# Minibinder variants against Thermoplasma RNA 2',3'-cyclic phosphodiesterase

Target sequence: MRAFIAVQIRPSDYLSNVFREFSRIKGIKVVEHTNIHLTIKFLGEIDERKTEEICEGIKNLRAQEFDIETEGIGAFPSMSRPRVIYVDCRSDGLYQLLAEVGKFVTLEKDFVPHITIGRVKQKIIMPHIEFKSEKYHIDEVCLFSSDLRPSGPVYTKVCCNKLAPQASE

Starting binder: MEELLKRVEKELEGRPELEMVKNWVKKNYSALEEYVSLGVEPGMTMEDAEDEVVIFVKAGLEKGLPMSRVLSLIEDEFFMN

A model of the two together, with the target as the first chain:
């Protein structure tokens, strides 16, 4: 199965509206509300044995809840030739989760987090959006499967870990 | 796949990212073929898909981005959308 490790993002009303504004543009396939996420590692095609190994790592990892801060809208390869449209993010707390995930999968140094808004399927002009930074609280990490269909991807949670709440002091 | 590997070798000649991208191409080439064959992007040929990979790699180098982020964006384009 095609799989990736990610944290789900439950969008605020503001962020949901940003996604809706992009969905009004013809030629953009916008990520569905329930599929909004920040990818930690794309695994590609993995078999059942590898899936069980990764799920064991996920279920046994020990990491604390943390925040992600959204910073702005970007596009790759460029704003004039957008193919992937995304929200740039930062998070100090993400690194302890990355360290735990790194115990059972290879992660690249210099990880730069983002949230994909959508993928461009025909030429568009990027809208001007004054972006408002927001914090998102993350309390879970999952292995997802992705089934690519003519209508788009179907994501399924394969296994998850509920992150530890901040210690009471 | 051989043509894409040659193009990647040319763009990344002498760079430390070369082996990472070559390995990524070898691992993911069949998934790229599946994307094209499913007609998710109507009229896209395999040459068009290979062009996009090279364009992303070049743009990432020009912008000074970590190659892992560039490859993640390619995956968003073809494999996760």
């Amino acid at each position: 199965m095609r799989a990736f490790i990610a944290v789900q993002i439950r969008p605020s009303d503001y962020l949901s509206n940003v996604f809706r504004e992009f969905s009004r543009i013809k030629g953009i396939k916008v990520v569905e509300h329930t599929n909004i996420h920040l990818t930690i590692k794309f695994l590609g095609e993995i078999d059942e044995r590898k899936t069980e190994e990764i799920c064991e790592g996920i279920k046994n990892l020990r990491a604390q809840e943390f925040d992600i801060e959204t910073e702005g809208i970007g596009a790759f390869p460029s704003m004039s030739r957008p193919r992937v449209i995304y929200v740039d993010c930062r998070s100090d707390g993400l690194y302890q989760l990355l360290a735990e995930v790194g115990k059972f999968v290879t992660l690249e140094k210099d990880f730069v987090p983002h949230i994909t808004i959508g993928r461009v399927k025909q030429k568009i002009i990027m809208p001007h959006i004054e972006f408002k930074s927001e914090k998102y609280h993350i309390d879970e990490v999952c292995l997802f499967s992705s089934d690519l269909r003519p209508s788009g991807p179907v994501y399924t949670k394969v296994c998850c870990n509920k992150l530890a709440p901040q210690a009471s002091e | 796949m051989e043509e894409l590997l040659k193009r990647v070798e040319k763009e990344l000649e002498g760079r430390p990212e070369l082996e990472m991208v070559k390995n990524w191409v070898k691992k993911n080439y069949s998934a790229l073929e599946e994307y094209v064959s499913l007609g998710v992007e109507p009229g896209m040929t395999m040459e068009d898909a290979e062009d996009e990979v090279v364009i992303f790699v070049k743009a990432g180098l020009e912008k000074g981005l970590p190659m892992s982020r560039v490859l993640s964006l390619i995956e968003d384009e073809f494999f996760m959308n």

All structures and outcomes described here are model predictions, and none comes from an experiment.

## R69E

R69E, on binder helix 4, is predicted to be strongly deleterious relative to the starting design. The arginine forms a salt bridge with target D88 and rests against target V112. Glutamate keeps only the V112 contact. The likely cost is the charge reversal, which removes an ion pair and brings a negative group near an acidic residue. The starting design remains the current lead.

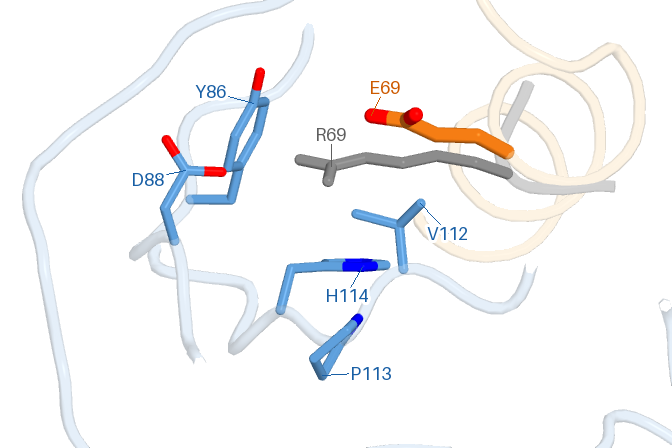
R69E with target Y86, D88, V112, P113 and H114; in the close-ups the old side chain is gray, the new one orange and target residues blue. Each close-up shows one of several predicted models, with close polar atoms joined by dashes; the description keeps to bonds found in a majority of the models.

## A59I

On helix 3, A59I scores below the current lead. Isoleucine touches target F76 and P77 just as alanine does, so its extra bulk finds no new partner. Meanwhile, binder F56 loses contact with target P77 and R83, and binder E41 loses its salt bridge to R83. This suggests that the space is tight enough for a branched side chain to unsettle its neighbors.

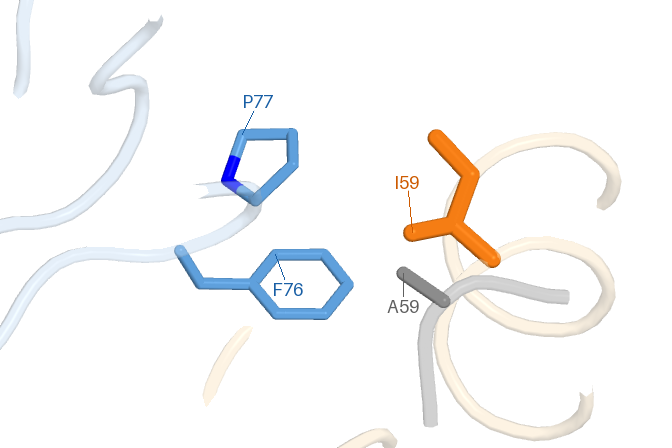
A59I beside target F76 and P77.

## E34R, F56Y and V70L

Together, E34R, F56Y and V70L score far below the current lead. On helix 2, the charge reversal at position 34 trades a salt bridge with target R2 for one with target E45. On helix 3, Y56 keeps the phenylalanine's contacts with target F76, R83 and V84 but misses P77. On helix 4, L70 reaches target F76, which valine only grazes. The loss cannot be assigned to any single mutation.

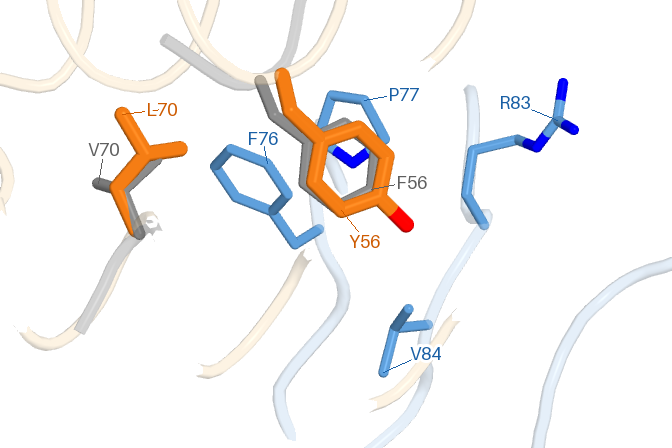
F56Y and V70L with target F76, P77, R83 and V84.

## K63Y

K63Y, on helix 3, is predicted to be deleterious. The lysine lies against target F76, whereas tyrosine sits on the adjacent target loop at P77 and S78. Binder S68 gains a hydrogen bond to target D110, but binder Y35 loses its bond to target K121, and the bridge from binder E41 to target R83 breaks. A rigid ring may fit this spot less easily than a flexible chain.

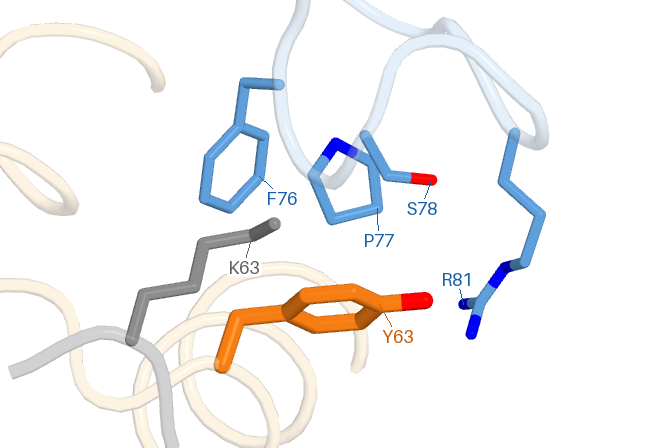
K63Y near target F76, P77, S78 and R81.

## D76I

The helix 4 mutation D76I scores below the current lead. Aspartate hydrogen-bonds to target H114 and T116. An isoleucine side chain can make neither bond and touches target T39 instead, while nearby binder L73 loses contact with target Y86. This polar patch appears to need a hydrogen-bonding partner more than added hydrophobic surface.

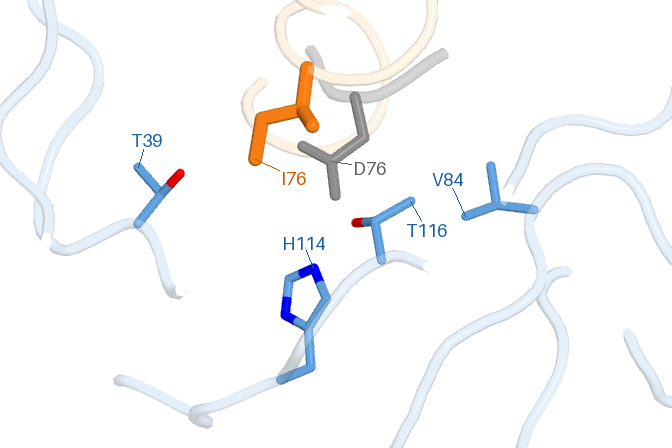
D76I among target T39, V84, H114 and T116.

## E41L, L73V and E75M

Combining E41L, L73V and E75M is predicted to be strongly deleterious. In the binder loop after helix 2, L41 gives up the salt bridge to target R83 and lies against target R119 and K121, whose charges it cannot balance. On helix 4, the shorter V73 touches target V84 in place of F76 and Y86, while M75 keeps the glutamate's contact with target F42. The lost ion pair and the lost aromatic packing are both plausible causes.

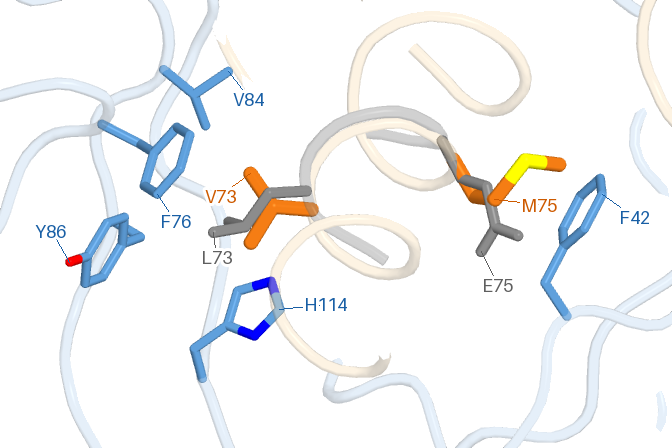
L73V and E75M with target F42, F76, V84, Y86 and H114.

## E41W, R69H and F78Y

The variant carrying E41W, R69H and F78Y scores below the current lead. Binder W41 spreads over target R119, V120 and K121, and H69 touches target V112 and H114. On helix 4, Y78 adds a hydrogen bond to target R119, where phenylalanine only brushes target L148. However, the salt bridges from binder positions 41 and 77 to target R83 disappear, as does the one from position 69 to target D88. The new contacts apparently fail to make up for them.

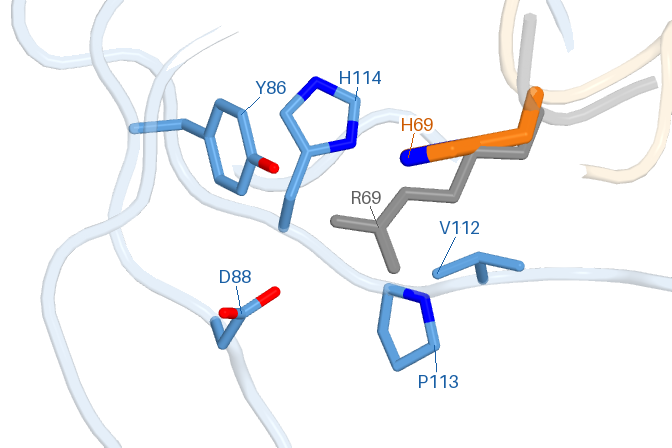
R69H with target Y86, D88, V112, P113 and H114.

## A59F

A59F scores far below the current lead. Despite its size, phenylalanine touches only target P77, whereas alanine also reaches F76. Binder K63 loses target F76 too, and binder F56 loses P77. From alanine to isoleucine to phenylalanine, the predictions worsen as the side chain grows, which points to limited room between helix 3 and the target.

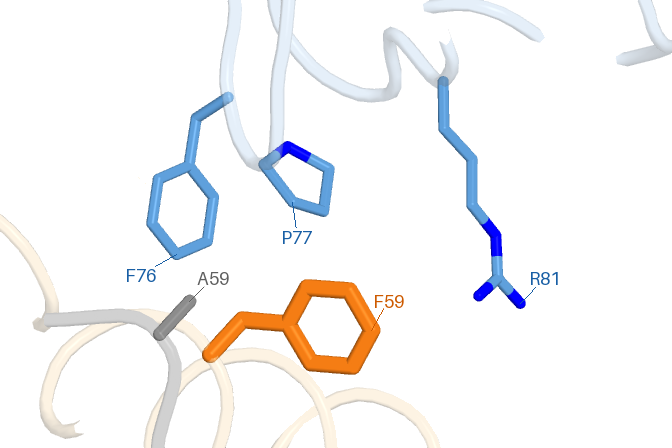
A59F next to target F76, P77 and R81.

## V40I, M80F and N81I

V40I, M80F and N81I are jointly predicted to be beneficial, and this variant becomes the current lead. The binder's C-terminal residues exchange roles. Originally, M80 lies against target F4, H37, T39 and F42, while N81 touches target R119. Now I81 meets the rings of F4 and F42, and its backbone hydrogen-bonds to H37 and T39. Binder F80 turns toward target R119, L148 and P153, retaining the backbone bond to target Y155.

In the loop after helix 2, I40 makes a firm contact with target L148, which valine hardly reaches. Binder R69 also gains hydrogen bonds to target H114 and the V112 backbone. Fuller coverage of nonpolar surface is a reasonable explanation, although the share of each mutation is unknown.

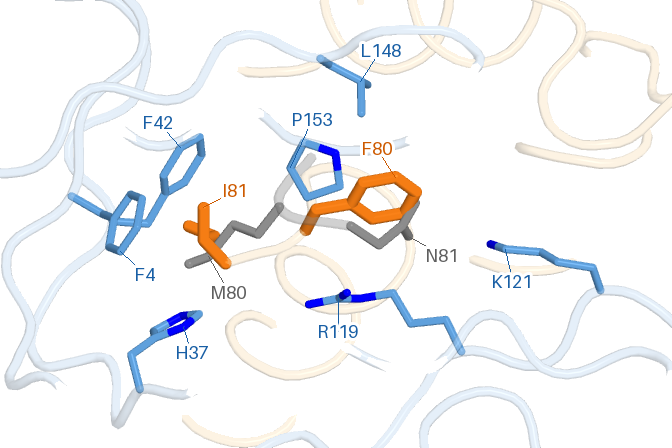
M80F and N81I with target F4, H37, F42, R119, K121, L148 and P153.

## L73I

Relative to the new lead, L73I is predicted to be strongly deleterious. Leucine contacts both target F76 and Y86, while isoleucine keeps F76 and exchanges Y86 for V84. One helical turn away, binder R69 loses its hydrogen bonds to target V112 and H114. Because the two side chains are isomers, shape is the likely issue: isoleucine branches closer to the backbone and also suits a helix less well.

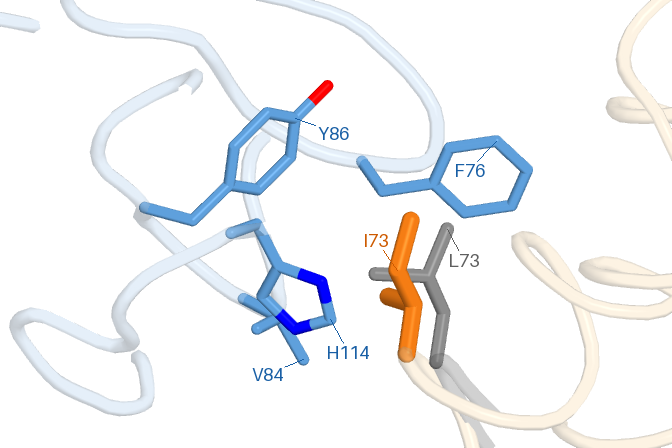
L73I among target F76, V84, Y86 and H114.

## E41D

E41D scores below the current lead. In the lead, the glutamate forms salt bridges with both target R83 and K121. Aspartate has the same charge but is one methylene shorter, and it pairs only with K121. Reach therefore seems to matter along with charge, and a new contact between binder I40 and target P150 does not compensate.

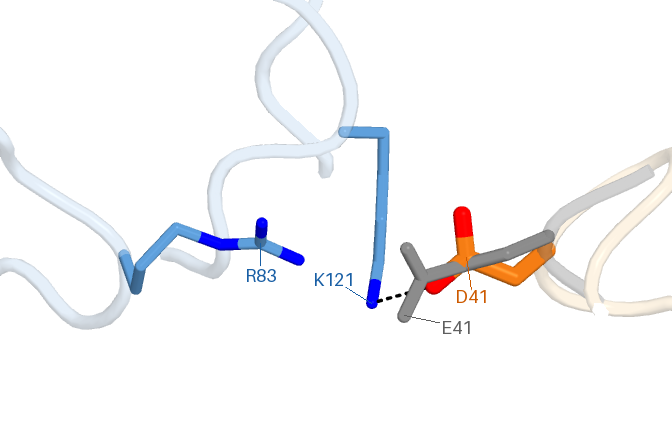
E41D with target R83 and K121.

## F56S

F56S, on helix 3, scores above the current lead and replaces it. Phenylalanine touches target F76, P77, R83 and V84, while serine touches only F76. Binder A59, K63 and L65 also lose contact with target F76, and binder L38 gains one with target R149. These contacts do not explain the improvement. Relief of crowding is possible, but it remains a guess.

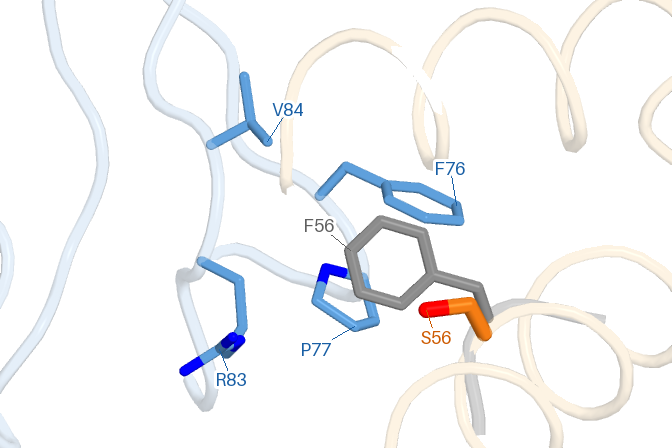
F56S with target F76, P77, R83 and V84.

## L73A, E75S and D76I

The helix 4 combination of L73A, E75S and D76I is predicted to be strongly deleterious. Binder A73 keeps target F76 but no longer reaches Y86, and S75 loses target F42 without finding a stable replacement. Binder I76 preserves the backbone bond to target R119, yet forfeits the aspartate's salt bridge to that residue and its hydrogen bonds to target H114 and T116. Binder I81 also loses its backbone bonds to target H37 and T39. D76I is unfavorable alone in the starting design, so it probably contributes here.

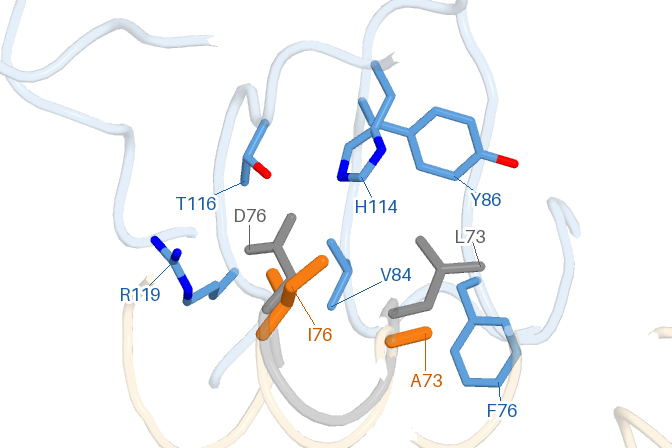
D76I and L73A with target F76, V84, Y86, H114, T116 and R119.

## E52V

On helix 3, E52V scores below the current lead. Glutamate forms salt bridges with target R81 and R83, whereas valine merely rests against R83. Neighboring binder I55 loses its contact with target R81 as well. The two arginines appear to favor an acidic partner over a short nonpolar one.

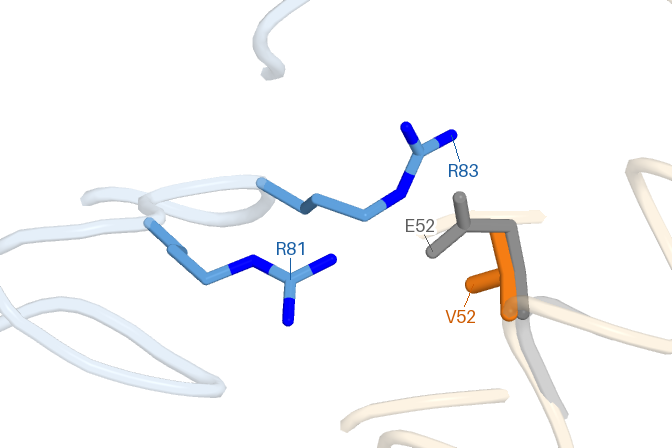
E52V facing target R81 and R83.

## N28Y

N28Y, on helix 2, is predicted to be beneficial and is carried forward as the current lead. Asparagine makes only marginal contact with target F42, while tyrosine lies against both F42 and G44. Glycine has no side chain, so it can leave a flat surface for a ring to cover, which may account for the gain. Binder F80 also picks up a contact with target K121.

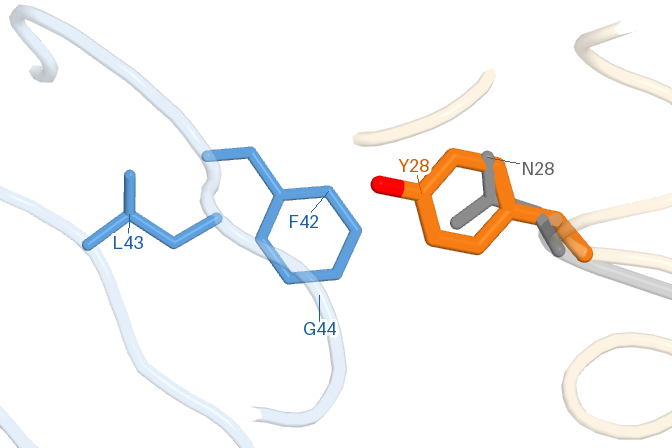
N28Y with target F42, L43 and G44.

## E77N

E77N, on helix 4, scores far below the current lead. Asparagine still touches target R83 and V84, but a neutral hydrogen bond replaces the salt bridge to R83. Farther away, binder L38 and I40 lose contact with target P150, and I40 also leaves target K121. The size of the drop suggests that this charge pair helps hold the wider interface in position.

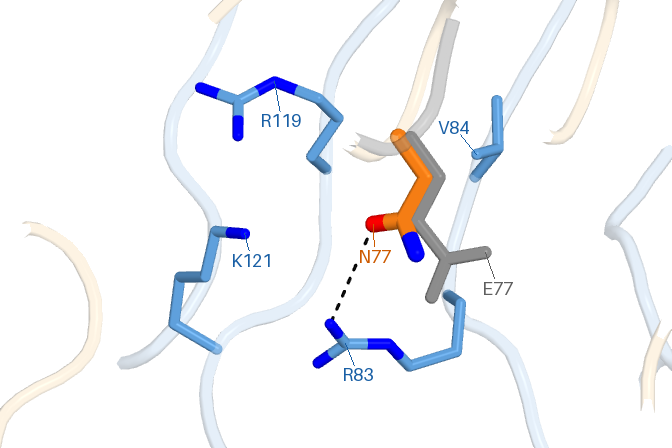
E77N with target R83, V84, R119 and K121.

## E52I, L73P and E75R

Taken together, E52I, L73P and E75R are predicted to be strongly deleterious, and the binder shifts on the target. Binder I52 cannot form the salt bridges to target R81 and R83, and R75 only skims target F42. Binder P73 keeps target F76 but loses Y86. Proline also lacks the amide hydrogen needed within a helix, so it may distort helix 4. The separate effects of these mutations are unresolved.

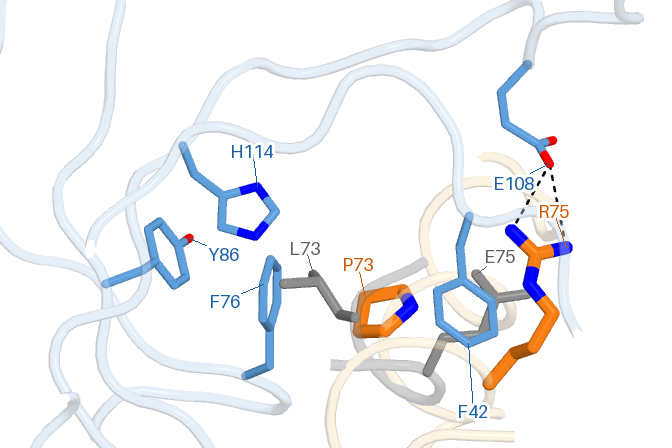
L73P and E75R with target F42, F76, Y86, E108 and H114.

## E41F, R69A and L73V

With E41F, R69A and L73V, the design scores far below the current lead. Binder F41 touches target K121 but has no salt bridge to it or to R83. Binder A69 makes no lasting target contact, giving up the arginine's hydrogen bonds to target H114 and the V112 backbone. Binder V73 exchanges target Y86 for V84, as isoleucine does. Each position also suffers when mutated alone to another residue, so all three may contribute.

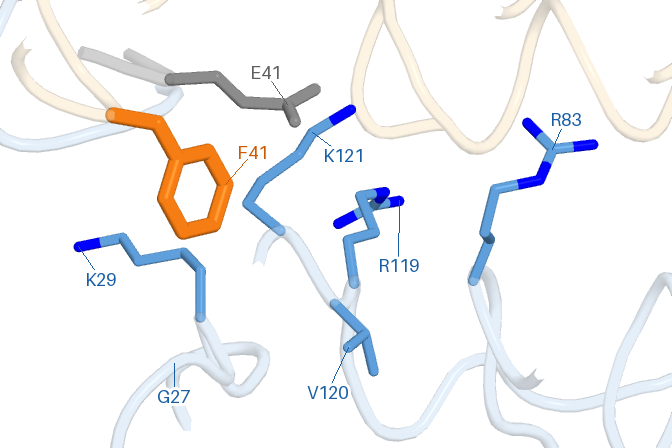
E41F with target G27, K29, R83, R119, V120 and K121.

## Final design

The best design carries N28Y, V40I, F56S, M80F and N81I. It scores far above the starting design, and its interface is predicted with confidence.

Final sequence: MEELLKRVEKELEGRPELEMVKNWVKKYYSALEEYVSLGIEPGMTMEDAEDEVVISVKAGLEKGLPMSRVLSLIEDEFFFI

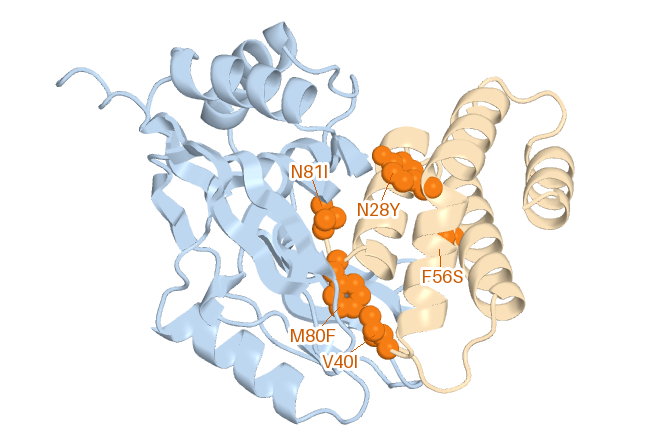
The final complex, with the target in pale blue, the binder in pale orange and side chains that differ from the start as orange spheres.

## What this target wants from a binder

The predictions favor acidic side chains facing the target's basic residues. Binder E41, E52 and E77 converge on target R83, with E41 also reaching K121 and E52 reaching R81. Binder D76 pairs with target R119 and hydrogen-bonds to H114 and T116. Binder R69 supplies a long, positively charged hydrogen-bond donor beside target V112 and H114.

Among nonpolar contacts, leucine is favored at binder position 73, against target F76 and Y86. Every replacement tried loses Y86 and belongs to a variant scoring far lower. Binder Y28 covers target F42 and G44. Binder I40, F80 and I81 are favored as a set, with the first two meeting target L148 and the last meeting F4 and F42. Near target F76 and P77, the models prefer small residues on helix 3, namely S56 and A59.

The predictions argue against neutralizing the interface acids, shortening E41, reversing the charge at position 69, branching close to the backbone at position 73, enlarging A59 and placing tyrosine at position 63.